The starting design is a nanobody (VHH) set against a largely helical chemotaxis protein from Campylobacterales, possibly just one domain of it.

Target sequence: MAIDNSSYDSLENTYVKIQEFFDKNQLKAEHSAMIVKHEELAELLESFDVEALEEQSKDINALHKQLDEIKEVSEKIVENLNDVGDSVSSATKVASGLDEVFLKITKIIV

Starting nanobody: DVQLVESGGGLVQPGGSLRLSCAASESDLSGYAIAWYRQGPGEQRELVAVIINEDLTAYADSVKGRFTISRDNAKNMVYLLMSNLRPEDTAVYYCNRWLGSPWGQGTQVTVSS

This is the structural model for those sequences.
């Protein structure tokens, strides 16, 4: 099967957009959750391998649905970074979105 | 870096239960996704359970319905309640940040009659 890396690409884009947010803003204690989860996303990207997941999958259609859901959540995180609200509200929404990504990925790999 | 110490392992008969504990000495765990891993004899370390926040948990298929991960932020603890233990659950159990390092010494769980 041809490898569709769009979920990986979306997660990588989310990582980059969060880094751009850090570059544009003075980081404060209120950003600590986002900072930790951004580093966790970096660690995830080092191990996230769609081809390996497909080779190990018992149900490829379920895997593809799960990957699509991860992509959707990842894209929503970027939308939340683009909101004009204060940086604390954005950090909270981003941290919650990253938790959802991590949960969905954990359910695939466990 | 968050330093975590595992405890609560021991020898138990098949069908028995144990509760493992994961403590941090220097850091507040409440902001971190915490996972339990295990490594059986001659095997690679595998992910067993993750608690991402109080309400978001995931489990390996081999332990679903038998193991429960939980956290008590007031005590700064994460737990793994293991029920209906089987010989194949025999392993050294480690807690860590999800995807984190370094690893502690772990706690041995041995399931044998």
């Amino acid at each position: 099967m041809a490898i569709d890396n769009s979920s990986y690409d979306s997660l990588e884009n989310t990582y980059v957009k969060i880094q751009e947010f850090f570059d544009k803003n003075q980081l404060k204690a209120e950003h600590s959750a986002m900072i930790v989860k951004h580093e966790e996303l970096a660690e995830l990207l080092e191990s996230f391998d769609v081809e390996a997941l497909e080779e190990q999958s018992k149900d490829i259609n379920a895997l593809h649905k799960q990957l699509d859901e991860i992509k959707e959540v990842s894209e929503k995180i970027v939308e939340n970074l683009n909101d004009v609200g204060d940086s604390v509200s954005s950090a909270t929404k981003v941290a919650s979105g990253l938790d959802e990504v991590f949960l969905k990925i954990t359910k695939i790999i466990v | 870096d968050v330093q975590l110490v595992e405890s609560g392992g021991g020898l138990v008969q098949p069908g028995g239960s144990l509760r493992l504990s994961c403590a941090a000495s220097e850091s507040d765990l409440s902001g971190y996704a915490i996972a339990w891993y295990r490594q059986g004899p001659g095997e690679q370390r595998e992910l067993v359970a993750v608690i991402i926040n109080e309400d978001l948990t995931a489990y390996a298929d081999s332990v679903k319905g038998r193991f429960t991960i939980s956290r008590d932020n007031a005590k700064n603890m994460v737990y793994l309640l293991m029920s209906n233990l089987r010989p194949e659950d025999t392993a050294v159990y480690y807690c860590n940040r999800w995807l984190g390092s370094p690893w502690g010494q772990g706690t041995q769980v041995t399931v044998s009659s």

Residues are numbered sequentially along each chain, not by an antibody scheme. The nanobody lies across two helical stretches of the target. On one, its Y32 rests on target V36, its R97 forms a salt bridge with E43, and its L99 lies against E43 and L44. The other, running from target D99 to V110, is covered by the nanobody's framework L47, CDR2 residues V50, I52, L56 and A58, and CDR3 residue W98.

All structures and binding effects here are computed judgments of a modelled interface, not measurements. Every edit is to the nanobody and is made on the current lead, the best design so far.

Problem: L99 in CDR3 lies against target E43 and L44. What does L99→G do?

Solution: The design ranks far worse than the start and has no reliable pose. Glycine removes the whole side chain and loosens the backbone, probably leaving target L44 without a hydrophobic partner.

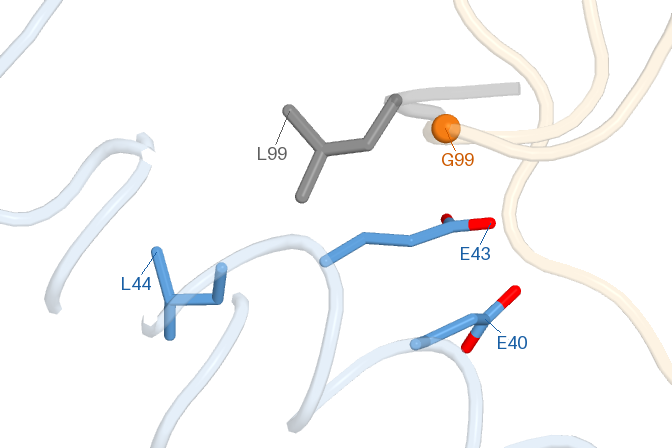
L99→G near target E40, E43 and L44, with the old side chain gray, the new one orange and target residues blue. Each close-up shows one of several predicted models, with close polar atoms joined by dashes; the discussion ignores those that don't recur across predictions.

Problem: Y32 in CDR1 rests on target V36, T57 in CDR2 grazes target L103, and G100 in CDR3 has no stable contact. How do Y32→I, T57→S and G100→N fare together?

Solution: They are predicted to diminish binding sharply, and the model cannot place the nanobody with confidence. Losing the broad ring over target V36 is a plausible cause, though the other edits could contribute.

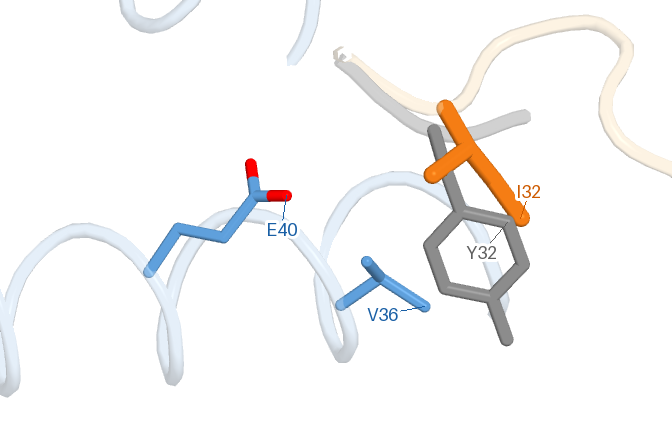
Y32→I beside target V36 and E40.

Problem: Y32 meets target V36, W98 covers target F102, I105 and T106, and L99 meets target E43 and L44. What follows from Y32→F, W98→R and L99→I?

Solution: This design ranks far worse, with no dependable pose. Two edits are conservative, so suspicion falls on W98→R, which swaps a large ring for a charge on a mostly hydrophobic patch. It is not tested alone.

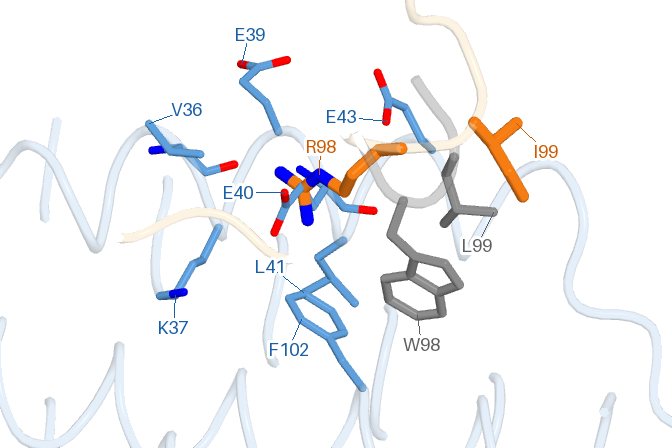
W98→R and L99→I with target residues including E40, E43 and F102.

Problem: I52 in CDR2 sits against target D99, F102 and L103, and Y32 against target V36. What happens with Y32→N and I52→L?

Solution: The pair is predicted to diminish binding greatly, and no clear pose emerges. Small, polar asparagine seems a poor cover for valine, while leucine's different branching may also disturb the fit.

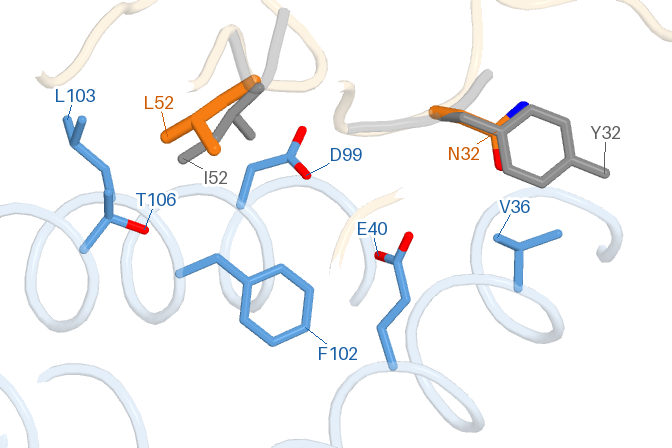
I52→L and Y32→N with target V36, D99, F102 and L103.

Problem: G31 in CDR1 only brushes target K37, and G100 holds no lasting contact. What comes of G31→N with G100→L?

Solution: The result ranks far worse, and its placement is uncertain. Lost contacts explain little here. One of the glycines may permit a loop shape that its replacement resists.

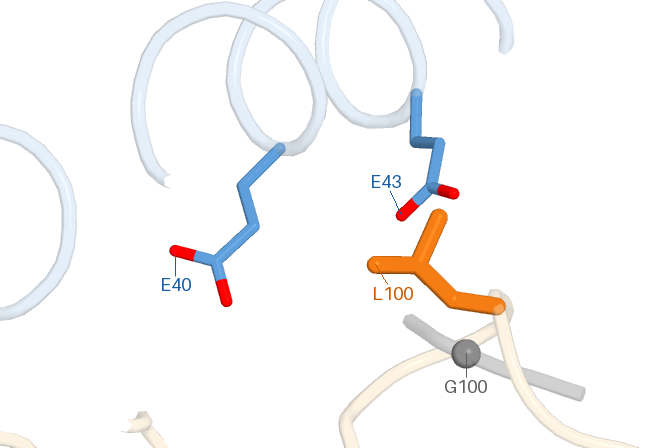
G100→L near target E40 and E43.

Problem: Starting again from G31 and its faint contact with target K37, what does G31→F do?

Solution: It is predicted to boost binding, and this design becomes the current lead. F31 lies across target S32, A33 and V36, with a backbone hydrogen bond to K37. The small target side chains probably leave a shallow surface that a flat ring can cover.

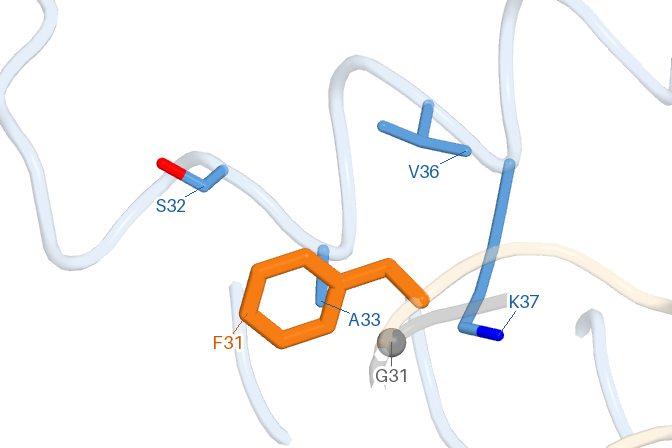
G31→F with target S32, A33, V36 and K37.

Problem: The nanobody's A33 in CDR1 makes a backbone hydrogen bond with target E40, and its I34 has no regular target contact. How does A33→T with I34→M compare?

Solution: The design ranks better and takes over as the current lead, carrying both edits forward. T33 keeps the backbone bond and adds another to target E40, as suits a hydroxyl beside a carboxylate. That likely outweighs the nanobody's A58 losing touch with target T106. M34 stays off the target, though an indirect contribution is possible.

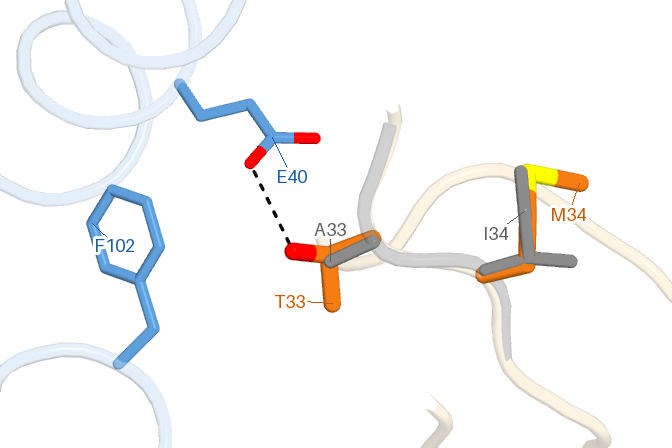
A33→T and I34→M near target E40 and F102.

Problem: F31 covers target S32, A33 and V36, and Y32 also rests on V36. What is the effect of F31→T and Y32→A?

Solution: Together they rank far worse. The nanobody shifts, bringing T31 against target E39 and E40 and leaving A32 just within reach of target E43. T33 loses its bonds to target E40, and new CDR2 contacts do not compensate. The two rings apparently help hold CDR1 in position.

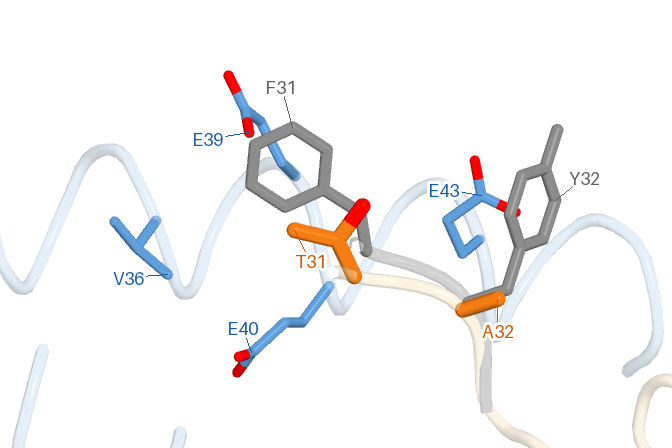
F31→T and Y32→A with target V36, E39, E40 and E43.

Problem: Y32 sits on target V36, close to several target glutamates. How does Y32→R fare?

Solution: It is predicted to diminish binding. R32 does form a salt bridge with target E43, but the pose moves, and F31 leaves target S32, A33 and K37 for E39 and E40. The new charge pair seems to cost more in displaced contacts than it returns.

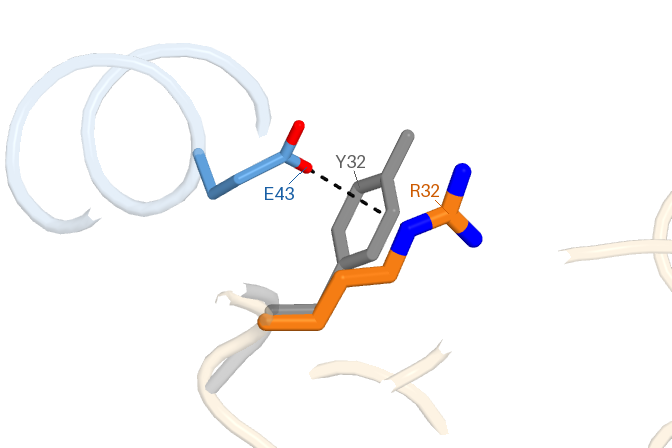
Y32→R with target E43.

Problem: F31 lies on target S32, A33 and V36, and I52 on target D99, F102 and L103. What do F31→Y and I52→Y bring?

Solution: The ranking is about level, so the current lead stays. Both tyrosines keep the old contacts, and Y52 adds hydrogen bonds to target K37 and T106. However, the nanobody's L47 and W98 lose target I109, and its V50 loses T106. The gains and losses may simply cancel.

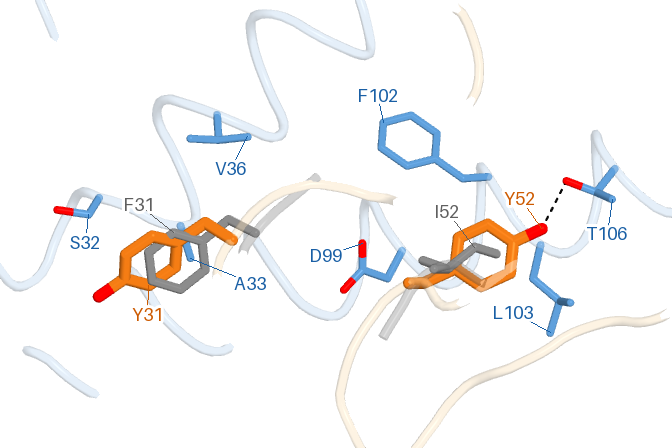
I52→Y and F31→Y with target S32, A33, V36, D99, F102, L103 and T106.

Problem: F31 spans target S32, A33 and V36, while T33 hydrogen-bonds to target E40. Where do F31→D and T33→N leave the design?

Solution: It ranks far worse, without a trustworthy pose. Aspartate removes the ring and brings negative charge near an acidic helix, and asparagine may not reproduce threonine's bonding geometry. Either could be responsible.

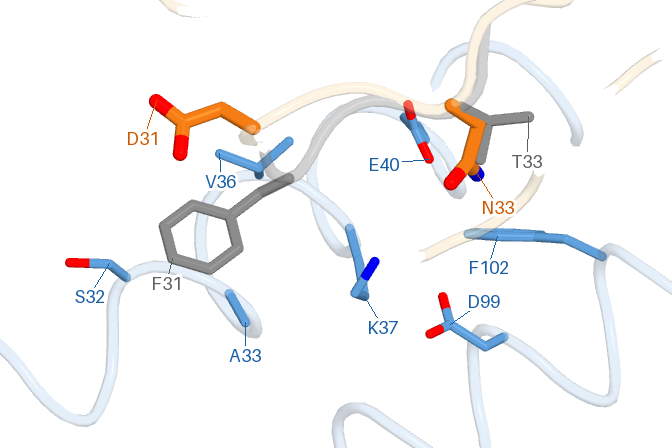
F31→D and T33→N with target S32, A33, V36, K37 and E40.

Problem: Neither L29 in CDR1 nor E54 in CDR2 keeps contact with the target. What do L29→I and E54→D change?

Solution: Predicted binding is essentially unchanged, and neither edit is adopted here. The new residues also stay clear of the target, and each preserves the chemistry of the old one.

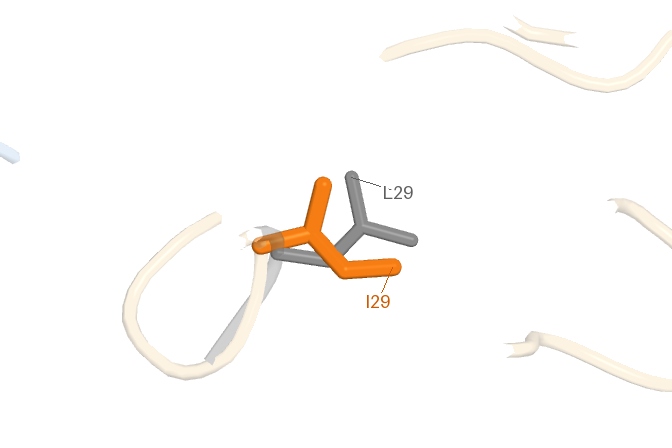
L29→I, with no target residue close enough to be drawn.

Problem: T33 is hydrogen-bonded to target E40, with target F102 nearby. What does T33→F do?

Solution: This single edit is predicted to diminish binding severely. F33 reaches target E43, L44 and F102, but its bonds to E40 are gone, and the shifted pose pulls F31 off target S32, A33 and V36. The ring probably cannot fit here without moving the whole nanobody.

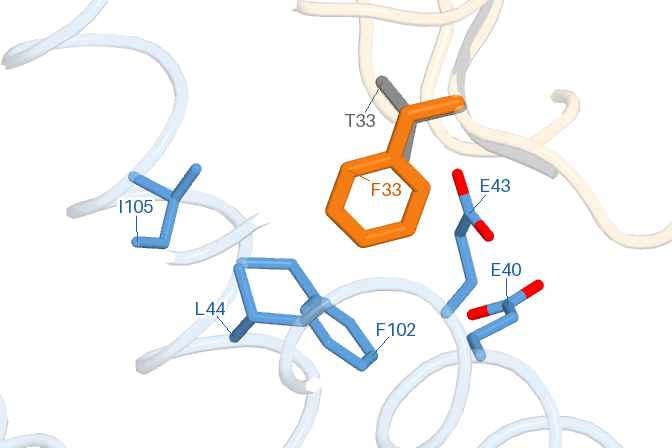
T33→F with target E40, E43, L44, F102 and I105.

Problem: In the current lead, N53 hydrogen-bonds to target D99, R97 pairs with target E43, and W98 covers target F102, I105, T106 and I109. What results from N53→D, R97→T and W98→D?

Solution: The design ranks far worse, and the model finds no convincing pose. Each edit has a likely cost: D53 would face a like charge, T97 cannot form the salt bridge, and D98 puts a carboxylate on a hydrophobic patch. Their shares cannot be separated.

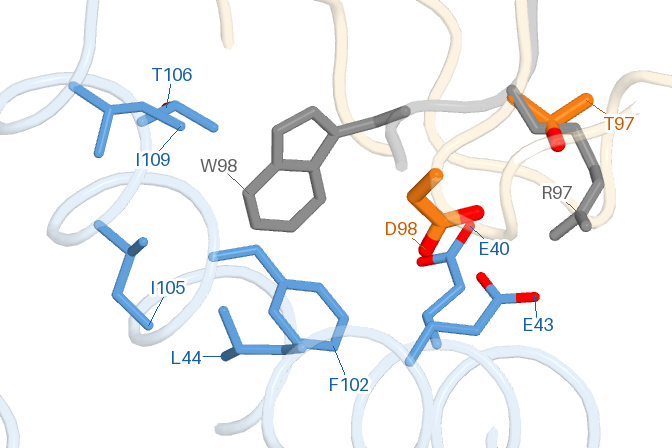
W98→D and R97→T with target E43, L44, F102, I105, T106 and I109.

Problem: I52 contacts target D99, F102 and L103, Y59 in CDR2 skims target V110, and L99 meets target E43 and L44. How do I52→L, Y59→I and L99→A perform?

Solution: They are predicted to diminish binding by a wide margin. L52 and I59 keep the same partners, but A99 no longer reaches target L44. Elsewhere, the nanobody's L47, L56 and W98 lose some contact, while its A58 regains target T106. Shortening position 99 is the likeliest cause, given the result for L99→G alone.

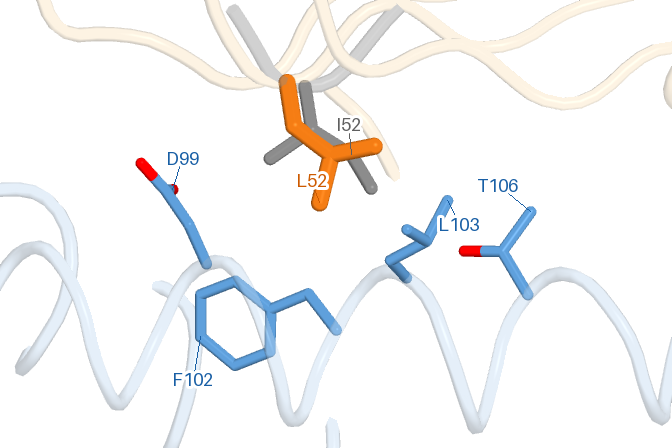
I52→L with target D99, F102, L103 and T106.

Problem: L56 in CDR2 leans on target D99, while L29 and D55 have no settled target contact. What is the outcome of L29→I, D55→E and L56→Q?

Solution: This design ranks better, and all three edits pass into the current lead. Q56 rests on target L103, and the nanobody's A58 returns to target T106. I29 and E55 remain off the target. Glutamine may suit this mixed acidic and hydrophobic edge better than leucine, but no design isolates it.

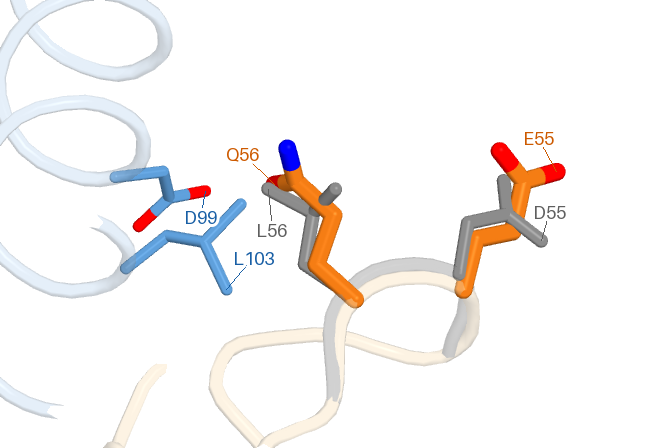
L56→Q and D55→E near target D99 and L103.

Problem: F31 still lies over target S32, A33 and V36. What does F31→Y do by itself?

Solution: The design ranks about the same, and the current lead keeps phenylalanine. Y31 makes the same contacts, including the backbone bond to target K37. The ring appears to be what counts, with the hydroxyl adding nothing evident.

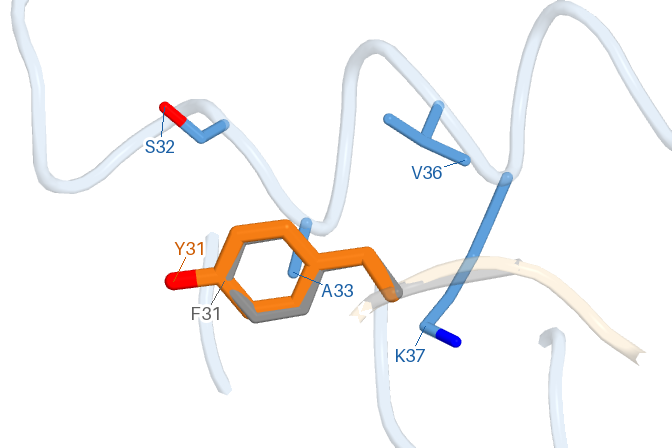
F31→Y with target S32, A33, V36 and K37.

Problem: F31 covers target S32, A33 and V36, T33 bonds to target E40, and R97 pairs with target E43. What follows from F31→I, T33→R and R97→G?

Solution: A steep fall in binding is predicted, and the pose is unresolved. The ring at 31, the compact hydroxyl at 33 and the salt bridge at 97 all go at once. Arginine could in principle pair with target E40, but may be too bulky for position 33.

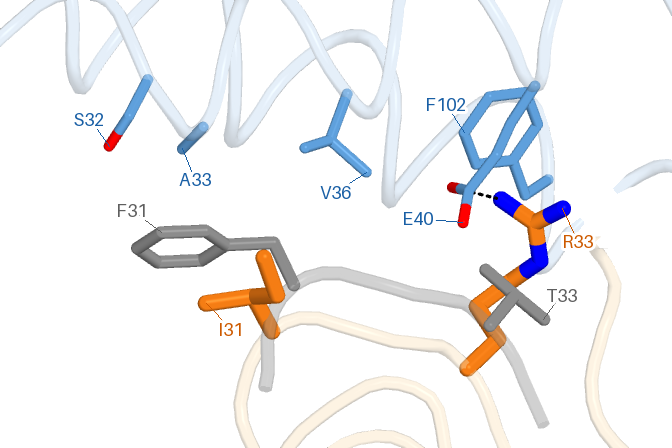
F31→I and T33→R with target S32, A33, V36, E40 and F102.

The best design overall carries L29→I, G31→F, A33→T, I34→M, D55→E and L56→Q. It ranks far better than the start, and its interface is predicted with confidence.

Final nanobody: DVQLVESGGGLVQPGGSLRLSCAASESDISFYTMAWYRQGPGEQRELVAVIINEEQTAYADSVKGRFTISRDNAKNMVYLLMSNLRPEDTAVYYCNRWLGSPWGQGTQVTVSS

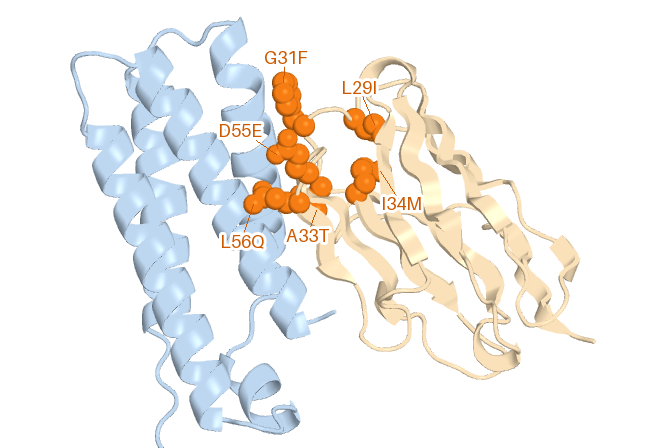
The final complex, with the target pale blue, the nanobody pale orange and side chains that differ from the start as orange spheres.

On the target helix from S32 to L44, the predictions favor an aromatic ring, phenylalanine or tyrosine, at nanobody position 31 over target S32, A33 and V36. They also favor keeping Y32 on target V36 and E40, a small hydrogen-bonding threonine at 33 for target E40, and a leucine at 99 to reach target L44. R97 supplies the salt bridge to target E43, though it is never changed alone.

Along target D99 to V110, the favored design spreads W98 over the hydrophobic patch around target F102, I105 and I109, flanked by the nanobody's hydrophobic L47, V50 and I52. Its polar N53 and Q56 meet target D99 and L103 at the edge.

The predictions argue against shrinking nanobody position 99, putting bulk at 33, or trading the ring at 32 for a salt bridge that shifts the pose. With less certainty, since the edits come in groups, they also disfavor losing the ring at 31, placing a charge at 98, replacing G100, and adding acidic side chains opposite the target's own.